Interviewer: The target is a bacterial rhodanese-related sulfurtransferase: MDQLAALSEWYRAQCDGDWEHHYGIRIETCDNPGWIVRIDLTGTALASRRFVPIANHIGADGHPIGSQWLDCSVESGVWRGAGDESKLTAILDAFLTWTAQPA

The starting nanobody, numbered sequentially, is: QVQLQESGGGLVQAGGSLRLSCTASGRTSSILAMGWFRQAPGKEREFVATVQRSVGFTDYADSVKGRFTISRDNAKNTVYLQMNSLKPEDTAVYYCAALALSADTPGVLEWYWGQGTQVTVSS

Predicted structure:
Amino acid sequence: MDQLAALSEWYRAQCDGDWEHHYGIRIETCDNPGWIVRIDLTGTALASRRFVPIANHIGADGHPIGSQWLDCSVESGVWRGAGDESKLTAILDAFLTWTAQPA
Amino acid sequence: QVQLQESGGGLVQAGGSLRLSCTASGRTSSILAMGWFRQAPGKEREFVATVQRSVGFTDYADSVKGRFTISRDNAKNTVYLQMNSLKPEDTAVYYCAALALSADTPGVLEWYWGQGTQVTVSS
């Protein structure tokens, strides 16, 4: 899975003897059902980079509509991607694409 | 290796429309996103639009929002840029771009670029 290798390489690039003791990456499930990926941006080159939020099949109240959904944003120094149970790769693609955009 | 071929550029009057297309070949299964950048003479290349492969999410530069629409045909490995309400300021060489996972270095993402197609908007 090439996306996992790319995520691993990004994580390794953040490890400087200090960052990895305070910050990191969390991948977990939620009871919607679905996936949540949280990636700490504090102290990284991405901390001040603009991210255009993704909200596919998300209602005006912020809750998913139906069984296929994707919701990615940056809040308080954390990149958060969430999606239904089929969306883990899509969440990782959204993050990885953003990390590689030309400045 | 990903190769990109653009088409659809040309000369158009202000207020007009033009549609660009770009077809990817080679290791197309490694593509995460495709898009368009442009470069006017004497200026830096700037972002125009992208579309992600997996969910079709699109992003646009502020200067083109509401006027340009990017779309993708995954079966043909092709991305389109519909450019409406064109202005002289849109005059540039438009480059197709693809973000893909490297074949040679695990975990590395690379941008691949087309040769560019000229768009000229006359007043």
């Amino acid at each position: 899975m090439d996306q996992l290798a790319a995520l691993s390489e990004w994580y390794r690039a953040q490890c400087d003897g200090d960052w990895e003791h305070h910050y990191g990456i969390r991948i977990e499930t939620c009871d919607n059902p679905g996936w949540i990926v949280r990636i700490d941006l504090t102290g990284t080159a991405l901390a001040s980079r603009r991210f255009v939020p993704i909200a596919n099949h998300i209602g005006a109240d912020g809750h998913p509509i139906g069984s296929q959904w994707l919701d990615c944003s940056v809040e308080s120094g954390v990149w958060r991607g969430a999606g239904d149970e089929s969306k883990l790769t899509a969440i990782l693609d959204a993050f990885l694409t953003w990390t590689a955009q030309p400045a | 290796q990903v190769q990109l071929q653009e088409s659809g550029g040309g000369l158009v009057q202000a207020g007009g429309s033009l549609r660009l297309s770009c077809t990817a070949s080679g290791r197309t299964s490694s593509i995460l996103a495709m898009g368009w950048f442009r470069q006017a003479p004497g200026k830096e290349r700037e972002f125009v639009a992208t579309v992600q492969r997996s969910v079709g999410f699109t992003d646009y530069a502020d200067s083109v929002k509401g006027r340009f629409t990017i779309s993708r045909d995954n079966a043909k490995n092709t991305v389109y840029l519909q450019m409406n309400s064109l202005k002289p300021e849109d005059t540039a060489v438009y480059y197709c771009a693809a973000l893909a996972l490297s074949a040679d270095t695990p975990g590395v993402l690379e941008w691949y670029w087309g040769q560019g197609t000229q768009v000229t908007v006359s007043s």

Designer: All structures and binding outcomes here are computational estimates, and none has been measured.

Interviewer: What happens when the binder's Ser54 goes to Val and Leu101 to Ile?

Designer: Predicted binding is essentially unchanged, so the starting design stays. In CDR2, Val54 lacks the hydroxyl that hydrogen-bonds to the target's Asp93 and only grazes it. In CDR3, Ile101 meets target Asp2 as leucine does. A new salt bridge from binder Arg27 to Asp2 may offset the lost bond.

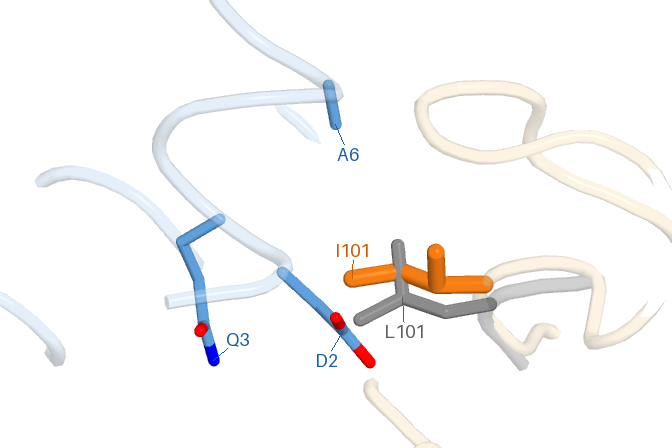
Leu101 to Ile near target Asp2, Gln3 and Ala6, with the old side chain gray, the new one orange and target residues blue. These views use one predicted model apiece and draw its polar contacts as dashes; the text follows the consensus of the predictions, so the two can differ.

Interviewer: And Val55 to Ser, in CDR2?

Designer: This design is predicted to bind better and becomes the best so far. Valine rests against the target's Leu70, while serine only brushes Asn56, Leu70 and Ala90. A small polar residue may suit this partly polar spot, though the contacts don't show why.

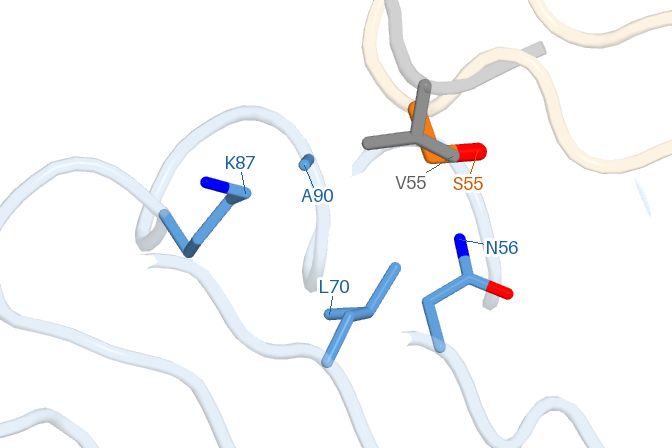
Val55 to Ser beside target Asn56, Leu70, Lys87 and Ala90.

Interviewer: What about adding Ala33 to Ser and Thr50 to Leu?

Designer: The pair is predicted to bind better, and both edits carry forward. In CDR1, Ser33 turns a faint contact with target Thr97 into a hydrogen bond. In CDR2, the longer Leu50 lies against target Gln101, which threonine hardly reaches. Binder Asp59 also picks up target Val52. Either edit could be responsible.

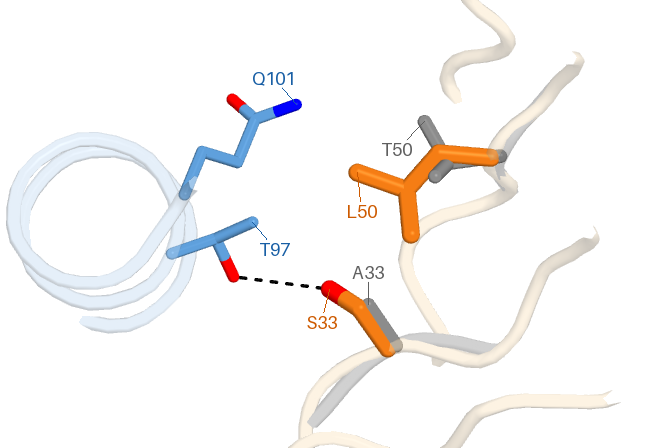
Thr50 to Leu and Ala33 to Ser with target Thr97 and Gln101.

Interviewer: Suppose Leu99 and Leu109, both in CDR3, go to Phe.

Designer: That is predicted to bind far worse, and the leucines stay. Leu99 sits against the target's Thr97 and Ala100, and Leu109 against its Leu96. With the rings, no reliable binding arrangement emerges. They may be too bulky for this helix face.

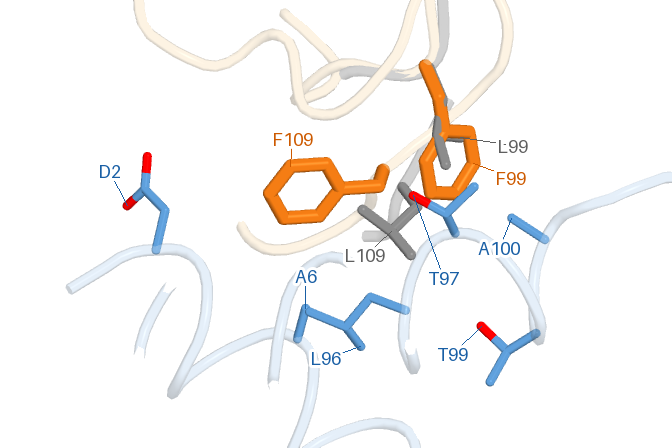
Leu99 to Phe and Leu109 to Phe, laid onto the earlier design's pose, near target Leu96, Thr97 and Ala100.

Interviewer: How about Phe57 to Leu with Leu109 to Phe?

Designer: Again the design is predicted to bind far worse, with no trustworthy placement, and is dropped. In CDR2, Phe57 covers the target's Val52, Pro53 and Ile54, a hydrophobic patch suited to a broad ring. Phe109 recurs here, which makes it suspect, but neither edit is isolated.

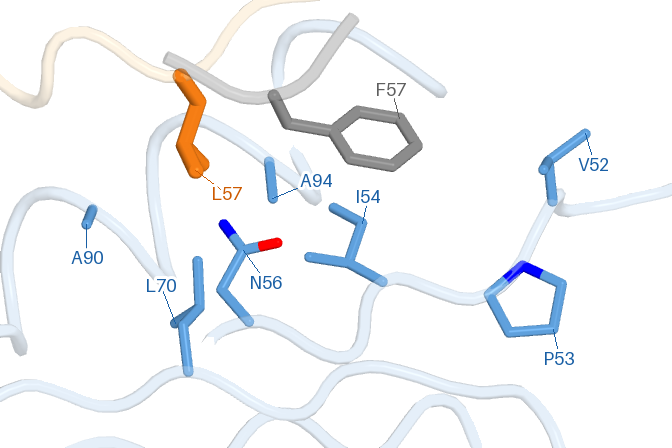
Phe57 to Leu near target Val52, Pro53 and Ile54.

Interviewer: What do Ser54 to Thr and Trp111 to Arg do?

Designer: They are predicted to bind far worse together, so neither is kept. Thr54 loses serine's hydrogen bond to target Asp93 and its close fit with Ala90. In CDR3, Arg111 still bonds to the backbone of target Ala100 but lacks tryptophan's packing there. The binder's Ser33 also loses its hydrogen bond, and its Lys65 approaches the target's like-charged Arg50.

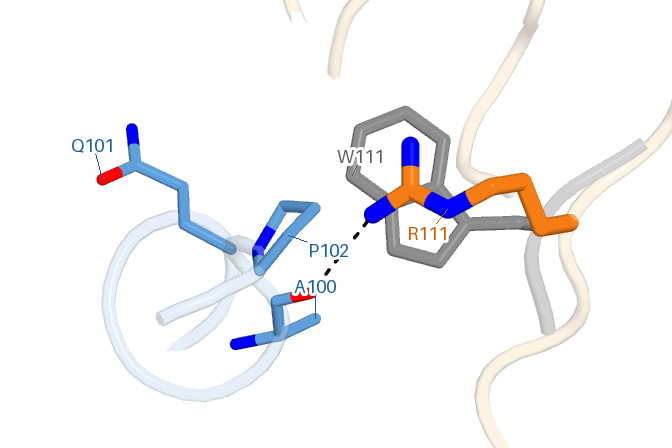
Trp111 to Arg beside target Ala100, Gln101 and Pro102.

Interviewer: And Leu32 to Phe alone, in CDR1?

Designer: It is predicted to bind worse and is set aside. The ring keeps leucine's contacts with target Asp93 and Leu96 and adds Asp2 and Gln3. However, binder Phe57 lets go of target Pro53, and binder Asp59 of Val52. A gain on one side may cost contact on the other.

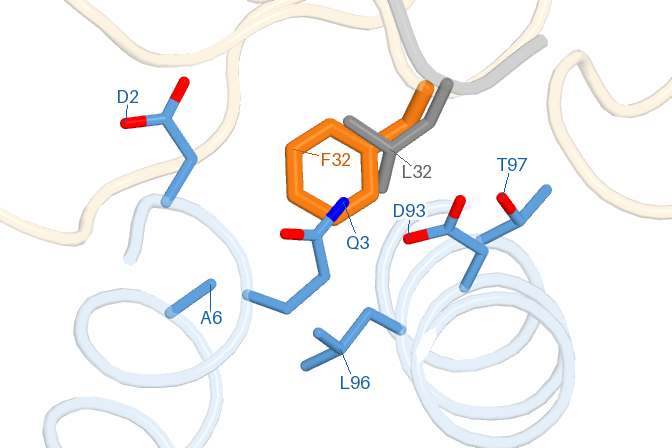
Leu32 to Phe among target Asp2, Gln3, Asp93 and Leu96.

Interviewer: What about Gly107 to Leu, in CDR3?

Designer: This design is also predicted to bind worse, so glycine stays. Glycine skims the target's Ala5, Ala6 and Glu9, whereas leucine presses against Asp2 and Ala5. The same contacts with target Pro53 and Val52 disappear, so the added bulk may shift the binder.

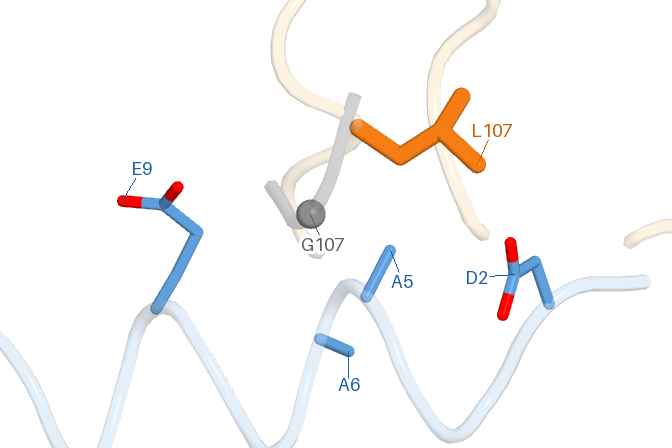
Gly107 to Leu near target Asp2, Ala5, Ala6 and Glu9.

Interviewer: Suppose Leu32 to Phe comes with Gln52 to Leu, in CDR2.

Designer: The combination is predicted to bind worse than the best design so far and is dropped. Phe32 now adds target Ala6 as well as Asp2 and Gln3. Leu52 keeps glutamine's contact with target Ala94 and reaches Thr97, while binder Phe57 again loses Pro53. More contact does not ensure a better prediction.

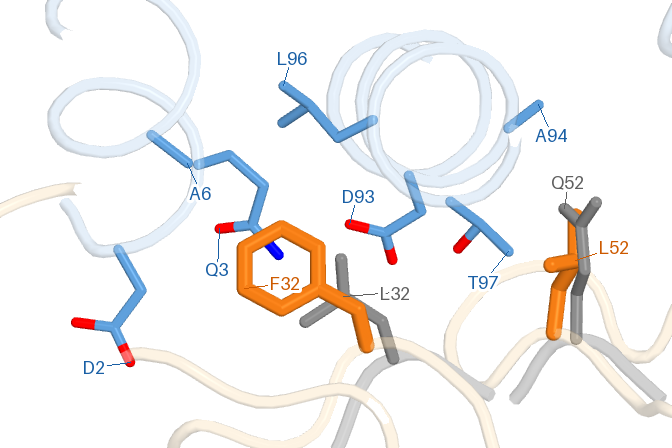
Leu32 to Phe and Gln52 to Leu around target Asp93, Ala94, Leu96 and Thr97.

Interviewer: And Leu99 to Phe with Leu109 to Asn?

Designer: That design is predicted to bind far worse and is discarded, with no dependable arrangement on the target. Asparagine is a polar replacement for the leucine facing target Leu96, and Phe99 may crowd Thr97 and Ala100. The blame could lie with either.

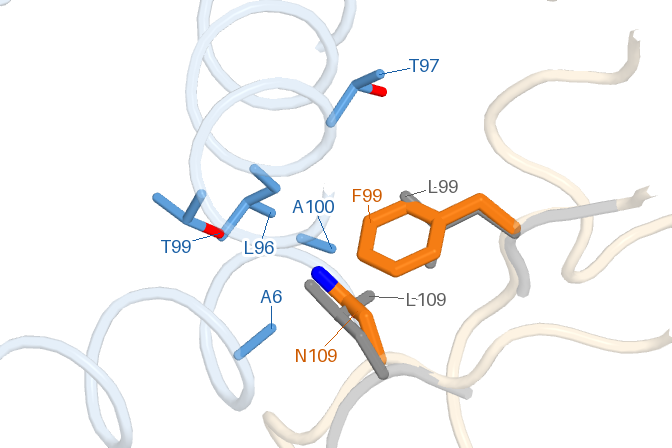
Leu99 to Phe and Leu109 to Asn, laid onto the earlier design's pose, near target Leu96, Thr97 and Ala100.

Interviewer: What about Ile31 to Thr together with Leu32 to Phe?

Designer: This pair is predicted to bind better, giving a new best design so far. Phe32 again spans the target's Asp2, Gln3, Ala6, Asp93 and Leu96. Binder Leu101 gains target Ala6, Val108 gains Glu9 and Ser54 gains Thr89, though the Pro53 and Val52 contacts go. Since Phe32 alone fares worse, Thr31 makes the difference here. Neither Ile31 nor Thr31 steadily touches the target, so the effect may come through the shape of CDR1.

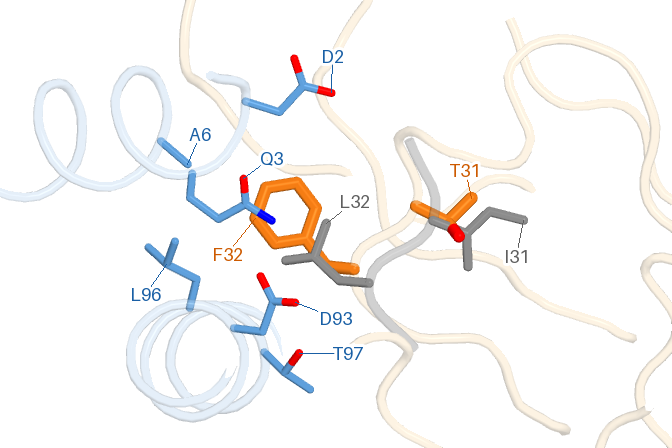
Ile31 to Thr and Leu32 to Phe near target Asp2, Gln3, Ala6, Asp93 and Leu96.

Interviewer: How do Leu101 to Arg and Trp111 to Leu fare?

Designer: The design is predicted to bind far worse, without a credible docked position, so both are dropped. Leu101 lies against target Asp2 and Ala6, and Trp111 bonds to the backbone of Ala100. Arginine might seem suited to Asp2, but leucine at 111 has neither a broad ring nor a side-chain hydrogen-bond donor. Their effects can't be separated.

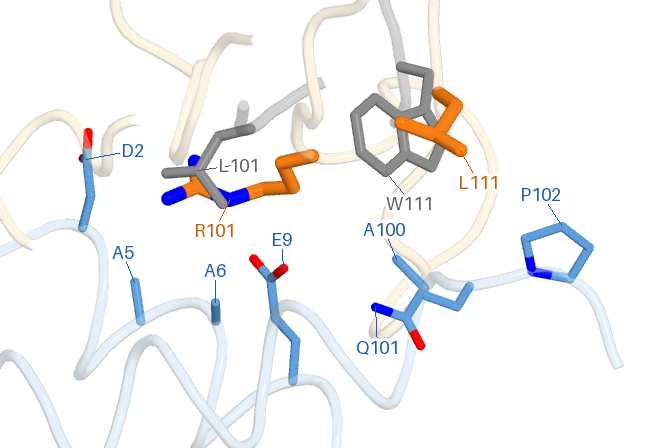
Leu101 to Arg and Trp111 to Leu near target Asp2, Ala6, Ala100 and Pro102.

Interviewer: And Ser54 to Arg with Gly107 to Met?

Designer: These too are predicted to bind far worse and are not kept. Arg54 touches target Thr89 and Asp93 but forms no salt bridge, and loses serine's hydrogen bond and Ala90 contact. Met107 leans on target Ala5 and Glu9, while binder Phe32 loses Ala6. Both positions may have little room.

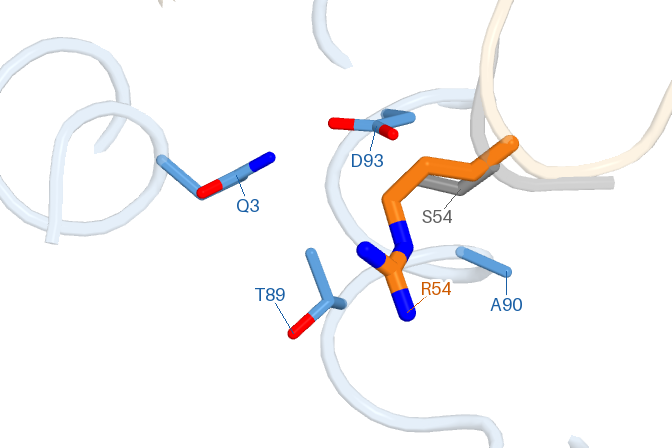
Ser54 to Arg beside target Thr89, Ala90 and Asp93.

Interviewer: What if Leu50 goes back to Thr?

Designer: On its own, that edit is predicted to bind far worse, so leucine stays. In the best design so far, Leu50 reaches target Thr97 and Gln101, while threonine holds neither. Binder Ser33 also loses its bond to Thr97. Leucine's longer nonpolar side chain probably fills a gap and steadies its neighbors.

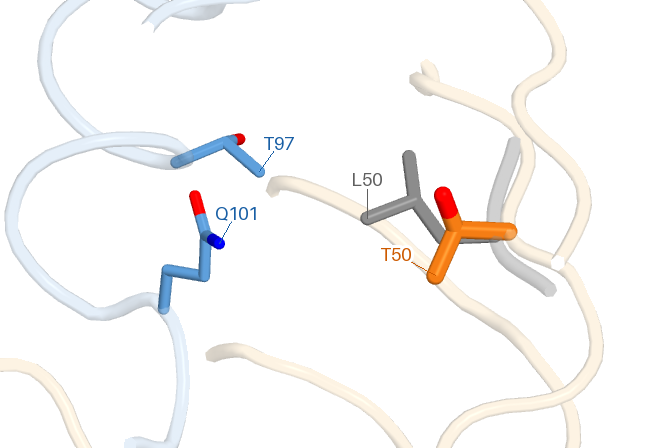
Leu50 to Thr with target Thr97 and Gln101.

Interviewer: What about Leu50 to Tyr, Ser55 to Asp and Leu101 to Asn?

Designer: The trio is predicted to bind far worse and is dropped, despite new hydrogen bonds from Asp55 to target Asn56 and from Asn101 to the backbone of target Asp2. Tyr50 keeps target Thr97 but loses Gln101, Asn101 loses Ala6, and binder Ser33 loses its bond. The polar gains may not repay the lost packing.

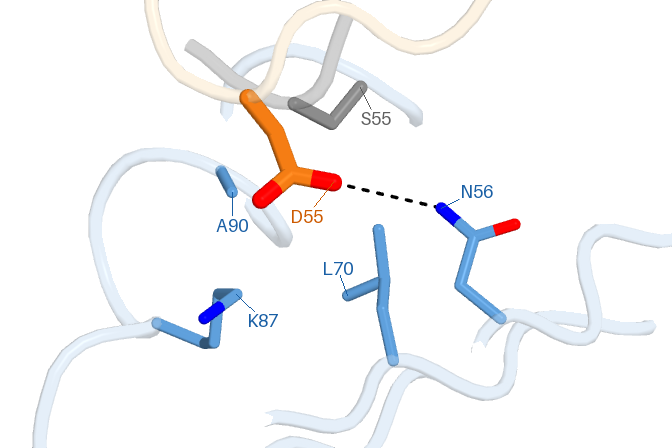
Ser55 to Asp beside target Asn56, Leu70, Lys87 and Ala90.

Interviewer: And Ser29 to Asp, Ser33 to Ala and Gln52 to Leu?

Designer: This design is predicted to bind better, and all three edits are kept. Ala33 trades the hydrogen bond to target Thr97 for nonpolar contact, and Leu52 adds Thr97 to its contact with Ala94. Position 29, in CDR1, has no lasting target contact before or after. A more hydrophobic setting for Thr97 may help, but no edit earns sole credit, and Leu52 also appears in an earlier design that fares worse.

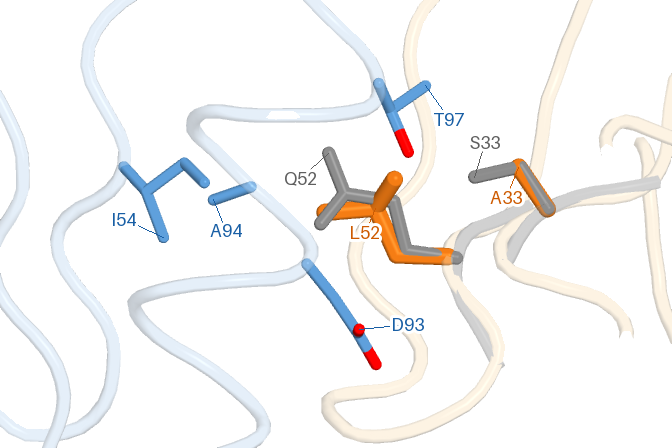
Gln52 to Leu and Ser33 to Ala near target Ala94 and Thr97.

Interviewer: Which design is best overall?

Designer: That last one, which is predicted to bind far better than the start, with a confidently modelled interface. It carries Asp29, Thr31, Phe32, Leu50, Leu52 and Ser55: QVQLQESGGGLVQAGGSLRLSCTASGRTDSTFAMGWFRQAPGKEREFVALVLRSSGFTDYADSVKGRFTISRDNAKNTVYLQMNSLKPEDTAVYYCAALALSADTPGVLEWYWGQGTQVTVSS

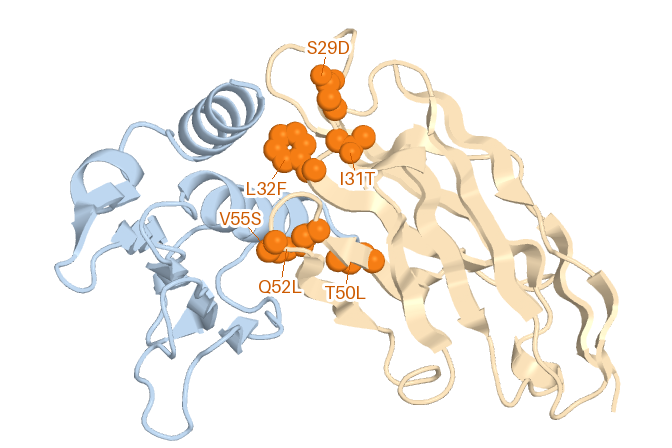
The final complex, target pale blue and binder pale orange, with side chains that differ from the start as orange spheres.

Interviewer: So what does this target want from a binder?

Designer: The predictions favor nonpolar side chains along the target's helix from Asp93 to Ala100, with Ala33, Leu52, Leu99 and Leu109 covering it and Leu50 reaching the adjoining Gln101. Leu50 has the clearest support. Phe32 bridges to the target's N-terminal helix, but is favored only alongside Thr31. Binder Leu101 and Val108 also meet that helix, while Phe57 covers target Ile54.

The favored design keeps hydrogen bonds from Ser54 to target Asp93 and from Trp111 to the Ala100 backbone, although the first can be lost at no net predicted cost. Small residues suit the binder's edges, with serine at 55 and glycine at 107.

The predictions argue against shortening Leu50 or adding bulk at 107. Replacing Leu99, Leu101 with a polar residue, Leu109 or Trp111 also looks risky, though those edits appear only in combinations. Extra contacts or hydrogen bonds are no guarantee, especially when packing elsewhere is lost.